Mutating a nanobody against a Pseudoalteromonas DUF192 protein

The target is a DUF192 domain-containing protein from Pseudoalteromonas: MTCSVFNHQLKTTAGHTVCNLFIANTWWLRLRGLLGRTLSENDGLLITPCNSVHMLGMRYAIDVIYLNKQNTIIKIVKNLRPWQFSACGKACKVIELSIKNGNTKTLKVGDNLIIE

The starting binder is a 116-residue nanobody: QVQLQESGGGLVQAGGSLRLSCAASGNTDGIFFMGWYRQAPGKEREFVAGILLGEPVYADSVKGRFTISRDNAKNTVYLQMNSLKPEDTAVYYCAAVLFGSFRMYWGQGTQVTVSS

Modelled complex:
Amino acid sequence: MTCSVFNHQLKTTAGHTVCNLFIANTWWLRLRGLLGRTLSENDGLLITPCNSVHMLGMRYAIDVIYLNKQNTIIKIVKNLRPWQFSACGKACKVIELSIKNGNTKTLKVGDNLIIE
Amino acid sequence: QVQLQESGGGLVQAGGSLRLSCAASGNTDGIFFMGWYRQAPGKEREFVAGILLGEPVYADSVKGRFTISRDNAKNTVYLQMNSLKPEDTAVYYCAAVLFGSFRMYWGQGTQVTVSS
């Protein structure tokens, strides 16, 4: 493969890039990807539609951002560990990030994000 | 929808044994994980043991003392708990995850109390 599958971007409304983004719209693609590889520091996984995360069989922790339909952050979960779970009933999108992503430190509930 | 019903909880002295059962009903096709979490008062729900893609997996704290098994014909998992300790005292919840879903299904829980 000569192309990255992380061909979208997650950005703030100020234009700052949070991560390169892979959009997973099937459950099995997420399961295959996460069980077989680690998420690199600047890459993220968008799962839609989705309002929950389970860390079954994972070997590393992640950060999780929950978005509503307007791409507003409605919940942030830092350092979700293997075998843990999380949910946000009002979310329709989930973003999974490396816990080492430094571009997320200023993100807060209520911020809007842009998916390009 | 999947419904999960736990049974087999109770009061037992330290060093004793209990066997928990969890029966799955409803739309159970495609369950790829069935297992047990537990929650002590004031603590987060934590993983105990499960069958993930047919393979038993155990939390370190119960390895060697607990054994999980599954009867696929009955969609039922069993947790044999031996050498019980007071720190095993918790509500034990059955959990299941199906292919094609990011959602974790939960039972109502069964109390296990281990007296010293």

Residues are numbered sequentially along each chain, without an antibody numbering scheme. All structures and binding effects here are model predictions, and experiments could disagree.

The starting interface is largely hydrophobic. Binder F33 (CDR1), V57 (CDR2) and framework F47 gather around W83 in a target loop, whose backbone hydrogen-bonds to binder Y37. Framework Y37, R45 and W106 meet F85 on a target strand. In CDR3, V97 and M104 cover target H54, while F99 and F102 reach target W27. Each step is compared with the parent, meaning the best design so far.

Step 1. G100T makes the nanobody less likely to bind, by the model. This CDR3 glycine only grazes target W27, yet the variant cannot be placed reliably. A branched side chain may restrict the loop in this parent.

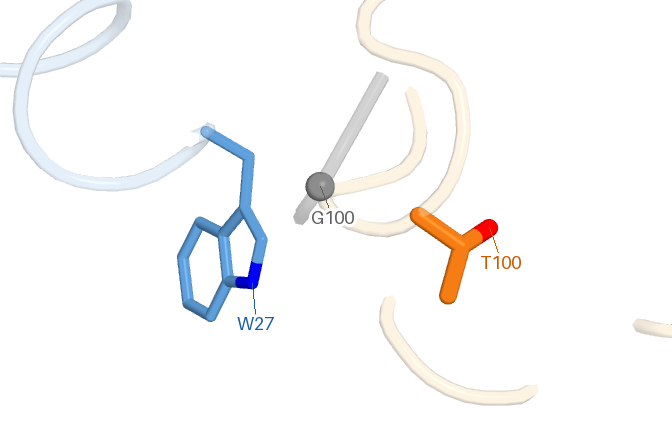
G100T near target W27, with the old side chain in gray, the new one in orange and target residues in blue. Here and below, any dashes link polar atoms that lie close in one sampled model; a bond that most other predictions lack is treated as absent in the text.

Step 2. V57Y/F99T is predicted to stabilize the complex and becomes the parent. Binder position 57 still lies against target W83, and position 99 against target W27. Tyrosine may offer the tryptophan a broader surface than valine does, but neither mutation can be credited separately.

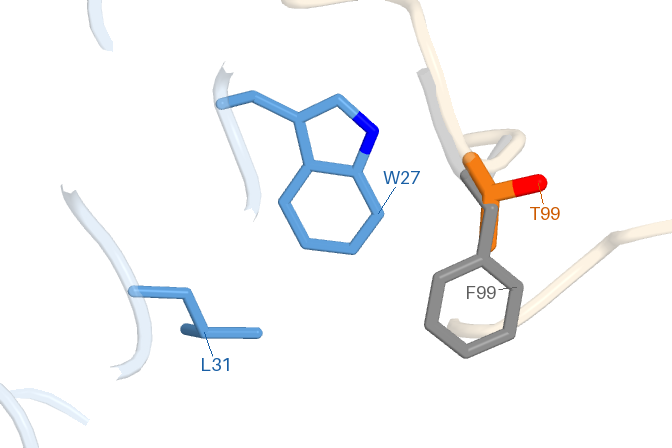
F99T with target W27 and L31.

Step 3. T99R leaves predicted binding about the same, so T99 stays. Arginine rests against target W27 as threonine does, suggesting that this CDR3 position tolerates quite different side chains.

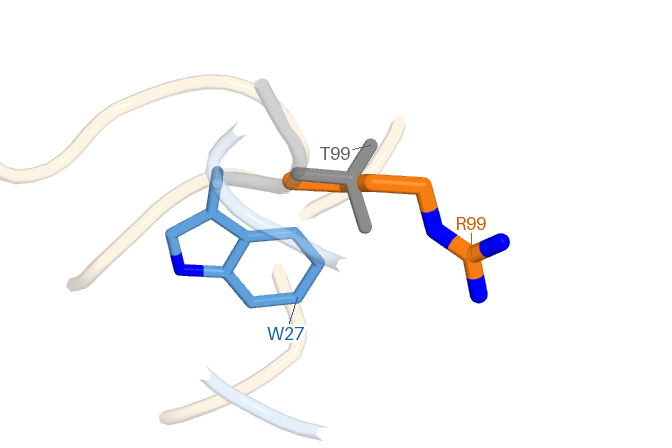
T99R beside target W27.

Step 4. With L52V/G100A, the model finds binding far less likely. In the parent, CDR2 residue L52 nestles against target L56 and W83, and G100 skims target W27. The variant has no dependable pose. The shorter valine may leave a gap, or alanine may constrain CDR3.

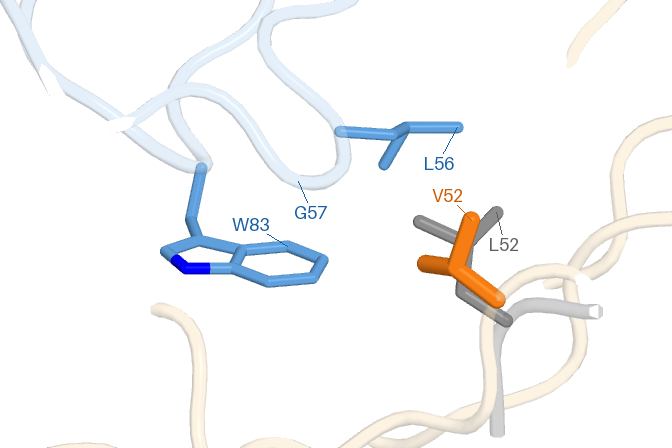
L52V with target L56, G57 and W83.

Step 5. L52K/F102S is predicted to destabilize the complex. Binder K52 loses leucine's hold on target W83 and only brushes L35, L56 and G57. At binder 102, serine gives up the ring's contacts with target W27, R30, I47 and C50, keeping the backbone hydrogen bond to target S52 and adding side-chain bonding there. A charge beside a hydrophobic patch is a plausible cost, though the lost ring could also matter.

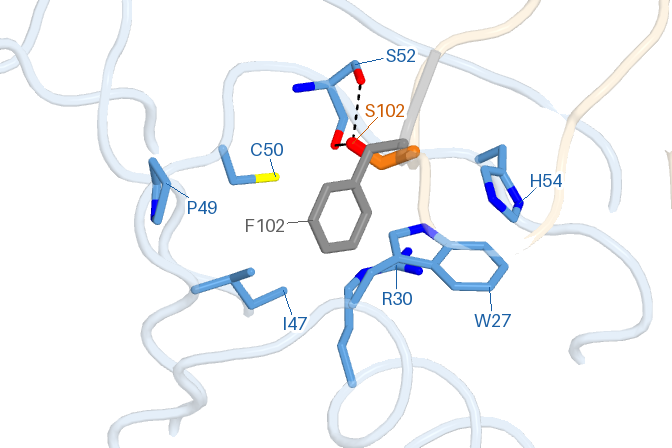
F102S with target W27, R30, C50, S52 and their neighbors.

Step 6. F33Y/T99L lowers the modelled likelihood of binding. Binder Y33 keeps target L56 and W83, but L99 leaves target W27 and barely reaches L31. The nanobody shifts: its E44 gains a salt bridge with target R81, while its F32 loses target W27 and its Y37 and R45 lose target F85. The salt bridge apparently does not make up for the lost packing.

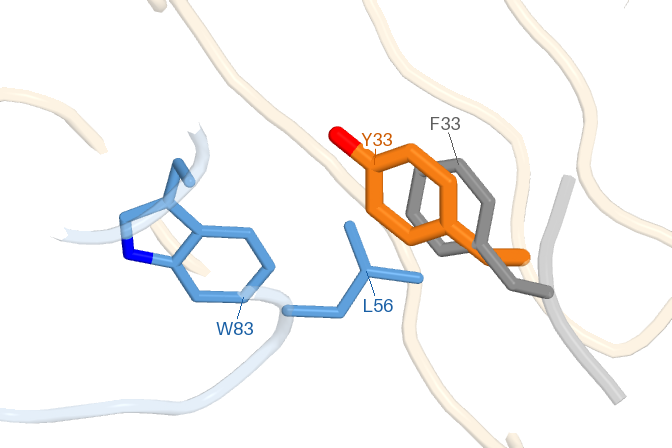
F33Y against target L56 and W83.

Step 7. For F32Y/L52P, binding is far less likely in the model. The parent's F32 touches target W27 and its L52 touches target L56 and W83, but the variant has no trustworthy placement. Proline could distort CDR2 as well as remove leucine's reach, although the tyrosine may contribute.

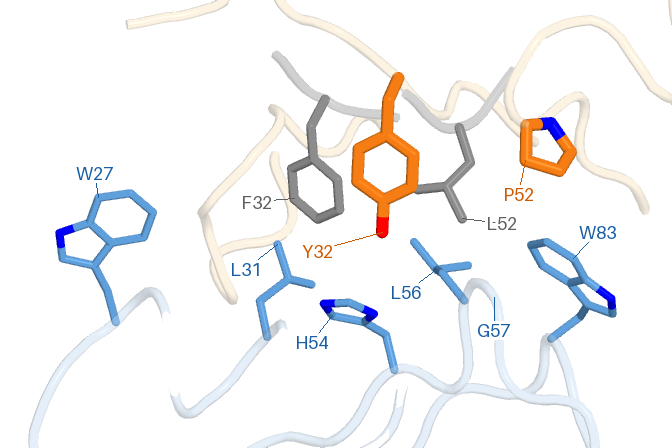
F32Y/L52P with target W27, L56, W83 and nearby residues.

Step 8. F33P is predicted to destabilize the complex severely. It removes the ring that sits against target L56 and W83, and the model no longer settles on a pose. This single mutation marks binder position 33 as sensitive, whether through lost packing, an altered backbone or both.

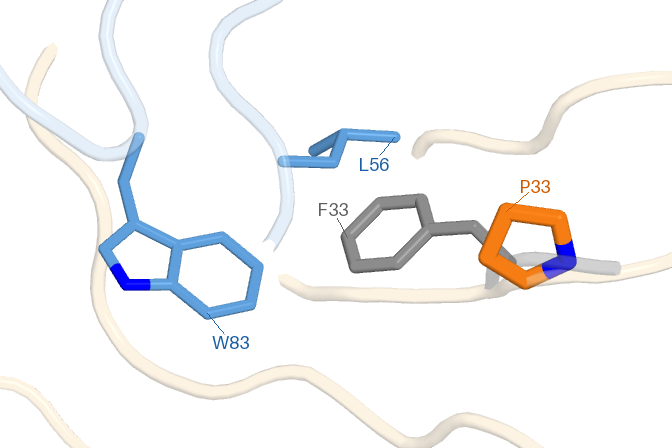
F33P laid onto the parent's pose, with target L56 and W83.

Step 9. S101R has essentially no effect on predicted stability and is not kept. Serine barely meets target W27, and arginine only brushes W27 and H54, as would fit a peripheral position in CDR3.

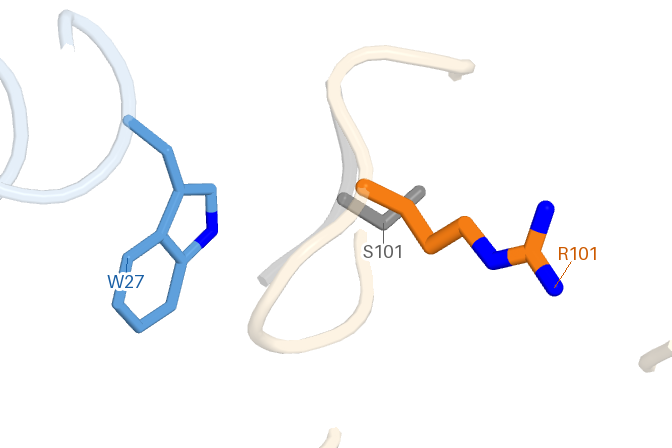
S101R near target W27.

Step 10. The model rates F33Y/Y57H less likely to bind. Both binder positions keep their partners, target L56 and W83 for 33 and W83 for 57, so the contacts do not explain the decline. Both side chains become more polar, which may suit this patch poorly. F33Y also appears in step 6, but never alone.

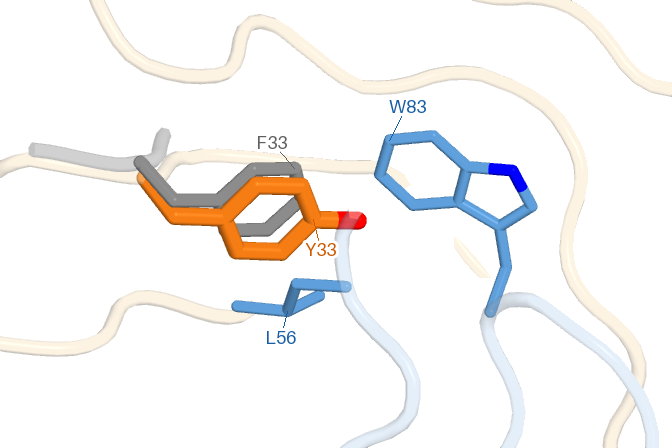
F33Y with target L56 and W83.

Step 11. M104P stabilizes the predicted complex and is carried forward. Proline keeps target F85 but gives up methionine's contact with target L56. Binder Y37 gains packing with target W83, V97 with F85, and F102 with L29. Meanwhile, binder F32 and T99 leave target W27, and binder R45 leaves target F85. Proline may hold CDR3 in a shape that fits this face better.

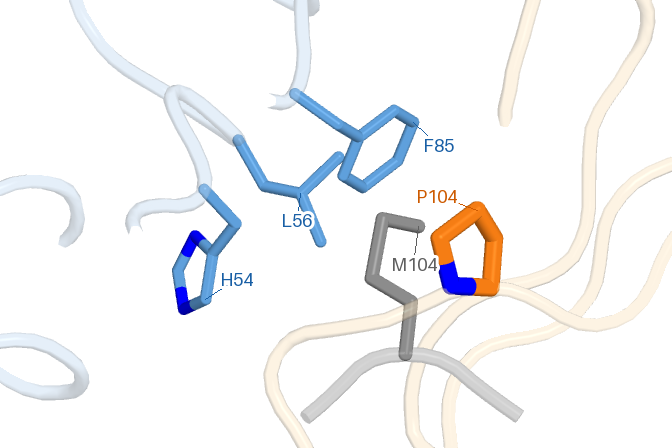
M104P with target H54, L56 and F85.

Step 12. F102N makes binding more likely, by the model, and gives the next parent. By now the phenylalanine spans target T26 and L29 in a helix, along with C50, S52 and H54. Asparagine leaves the helix, lies along target strand residues S52, V53 and H54, and hydrogen-bonds to the S52 backbone. A compact amide seems well matched to the polar groups of that strand.

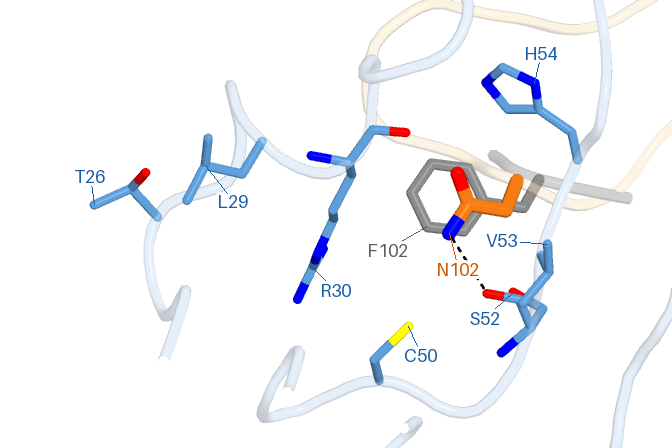
F102N with target T26, L29, S52, V53, H54 and their neighbors.

Step 13. F33S/N102L brings a large predicted destabilization. Binder S33 scarcely reaches target L56 and W83. Binder L102 touches target T26, L29 and S52 but cannot make asparagine's side-chain hydrogen bond. Binder F32 picks up target R30, apparently too little to compensate. Either mutation could be costly, judging from steps 8 and 12.

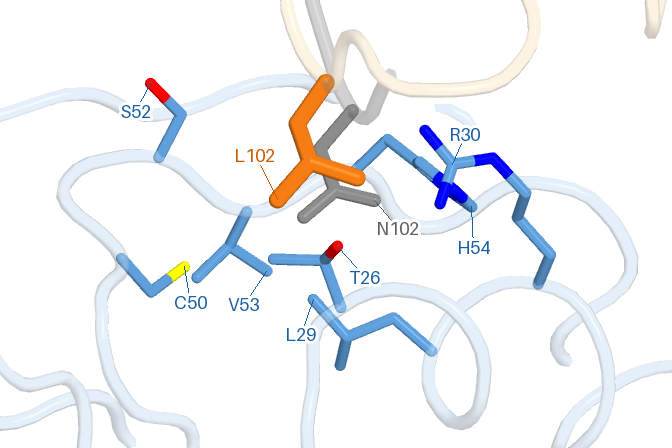
N102L with target T26, L29, S52 and surrounding residues.

Step 14. G100T, on the current parent, leaves the modelled likelihood of binding about unchanged, and G100 stays. Both residues just graze target R30, though binder T99 gains a backbone hydrogen bond to it. The contrast with step 1 suggests that this mutation's effect depends on the surrounding loop.

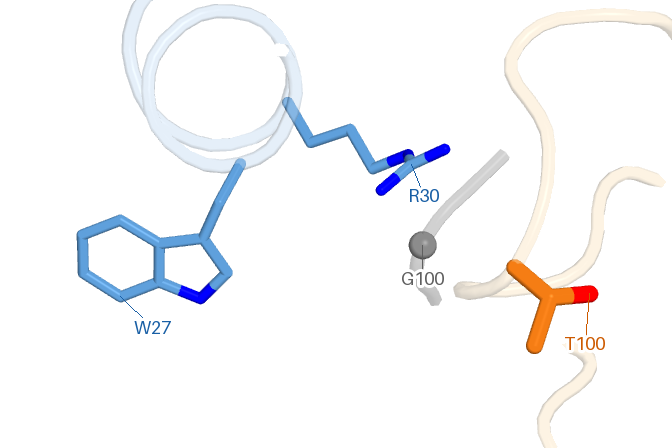
G100T near target W27 and R30.

Step 15. S101E/R103L is predicted to stabilize the complex, and the pair is kept. Binder 101 barely touches target H54 before or after. Binder R103 only skims target N51, S52, A87, C88 and G89, whereas leucine settles against strand residues S52 and A87. That closer fit is a plausible explanation, but the pair also makes CDR3 more negative, and the effects are not separated.

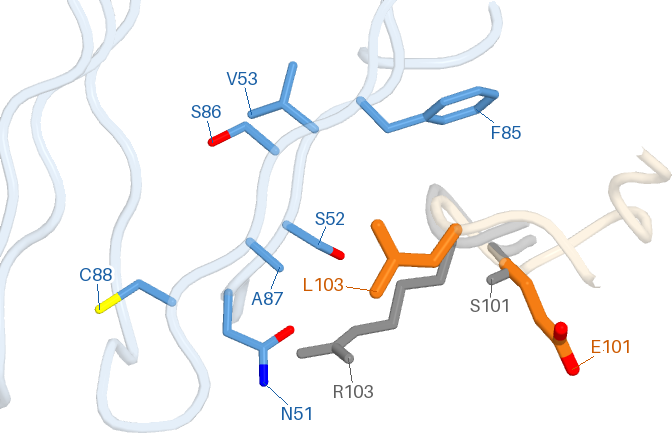
S101E/R103L with target S52, A87 and neighboring residues.

Step 16. With P104R, the nanobody is far less likely to bind, by the model. Arginine still contacts target F85, but binder N102 loses its packing against target S52 and H54, and binder L103 loses S52. This supports the idea that proline positions the preceding residues, although arginine's bulk and charge may also interfere.

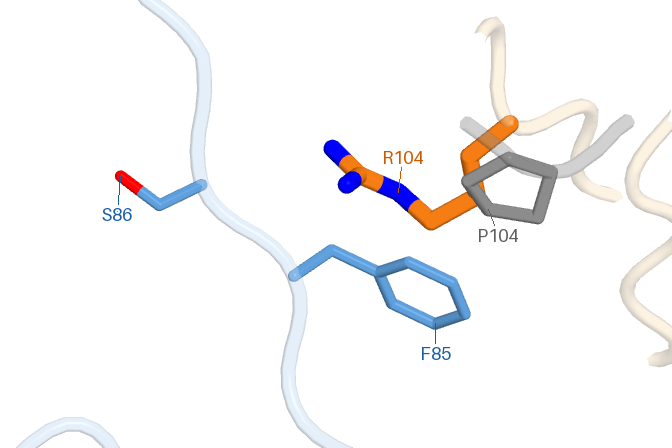
P104R with target F85 and S86.

The best design comes from step 15 and carries V57Y/F99T/S101E/F102N/R103L/M104P. It has a confidently modelled interface and is predicted to be far more likely to bind than the start.

Its sequence is: QVQLQESGGGLVQAGGSLRLSCAASGNTDGIFFMGWYRQAPGKEREFVAGILLGEPYYADSVKGRFTISRDNAKNTVYLQMNSLKPEDTAVYYCAAVLTGENLPYWGQGTQVTVSS

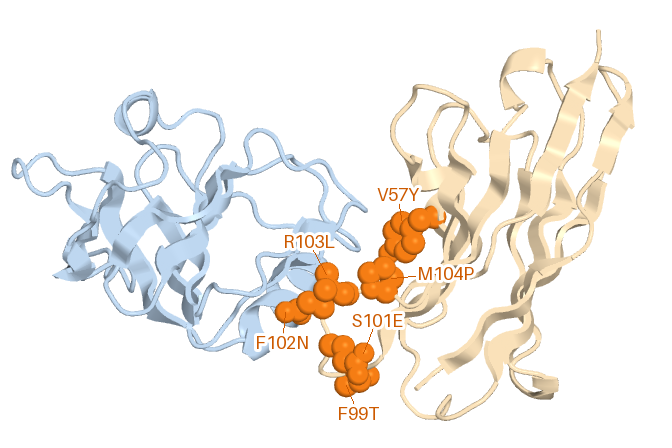
The final complex, with the target in pale blue, the binder in pale orange and mutated side chains as orange spheres.

For this target, the predictions favor hydrophobic and aromatic cover over its L56, W83 and F85. Binder F33 and L52 meet both L56 and W83, with F47 and Y57 also against W83, and V97, P104 and W106 against F85. Binder Y37 touches both target rings and hydrogen-bonds to the W83 backbone. Binder E44 adds a salt bridge with target R81.

Around target S52, the model prefers a shaped CDR3: asparagine at binder 102 for hydrogen bonding, proline at 104 and, less certainly, leucine at 103 against target A87. Binder positions 99 and 101 look more permissive, and close packing against target W27 appears dispensable.

The clearest things to avoid are proline at binder 33 and arginine at 104. Serine or tyrosine at 33, and valine, lysine or proline at 52, also accompany poorer predictions, though only in paired mutations.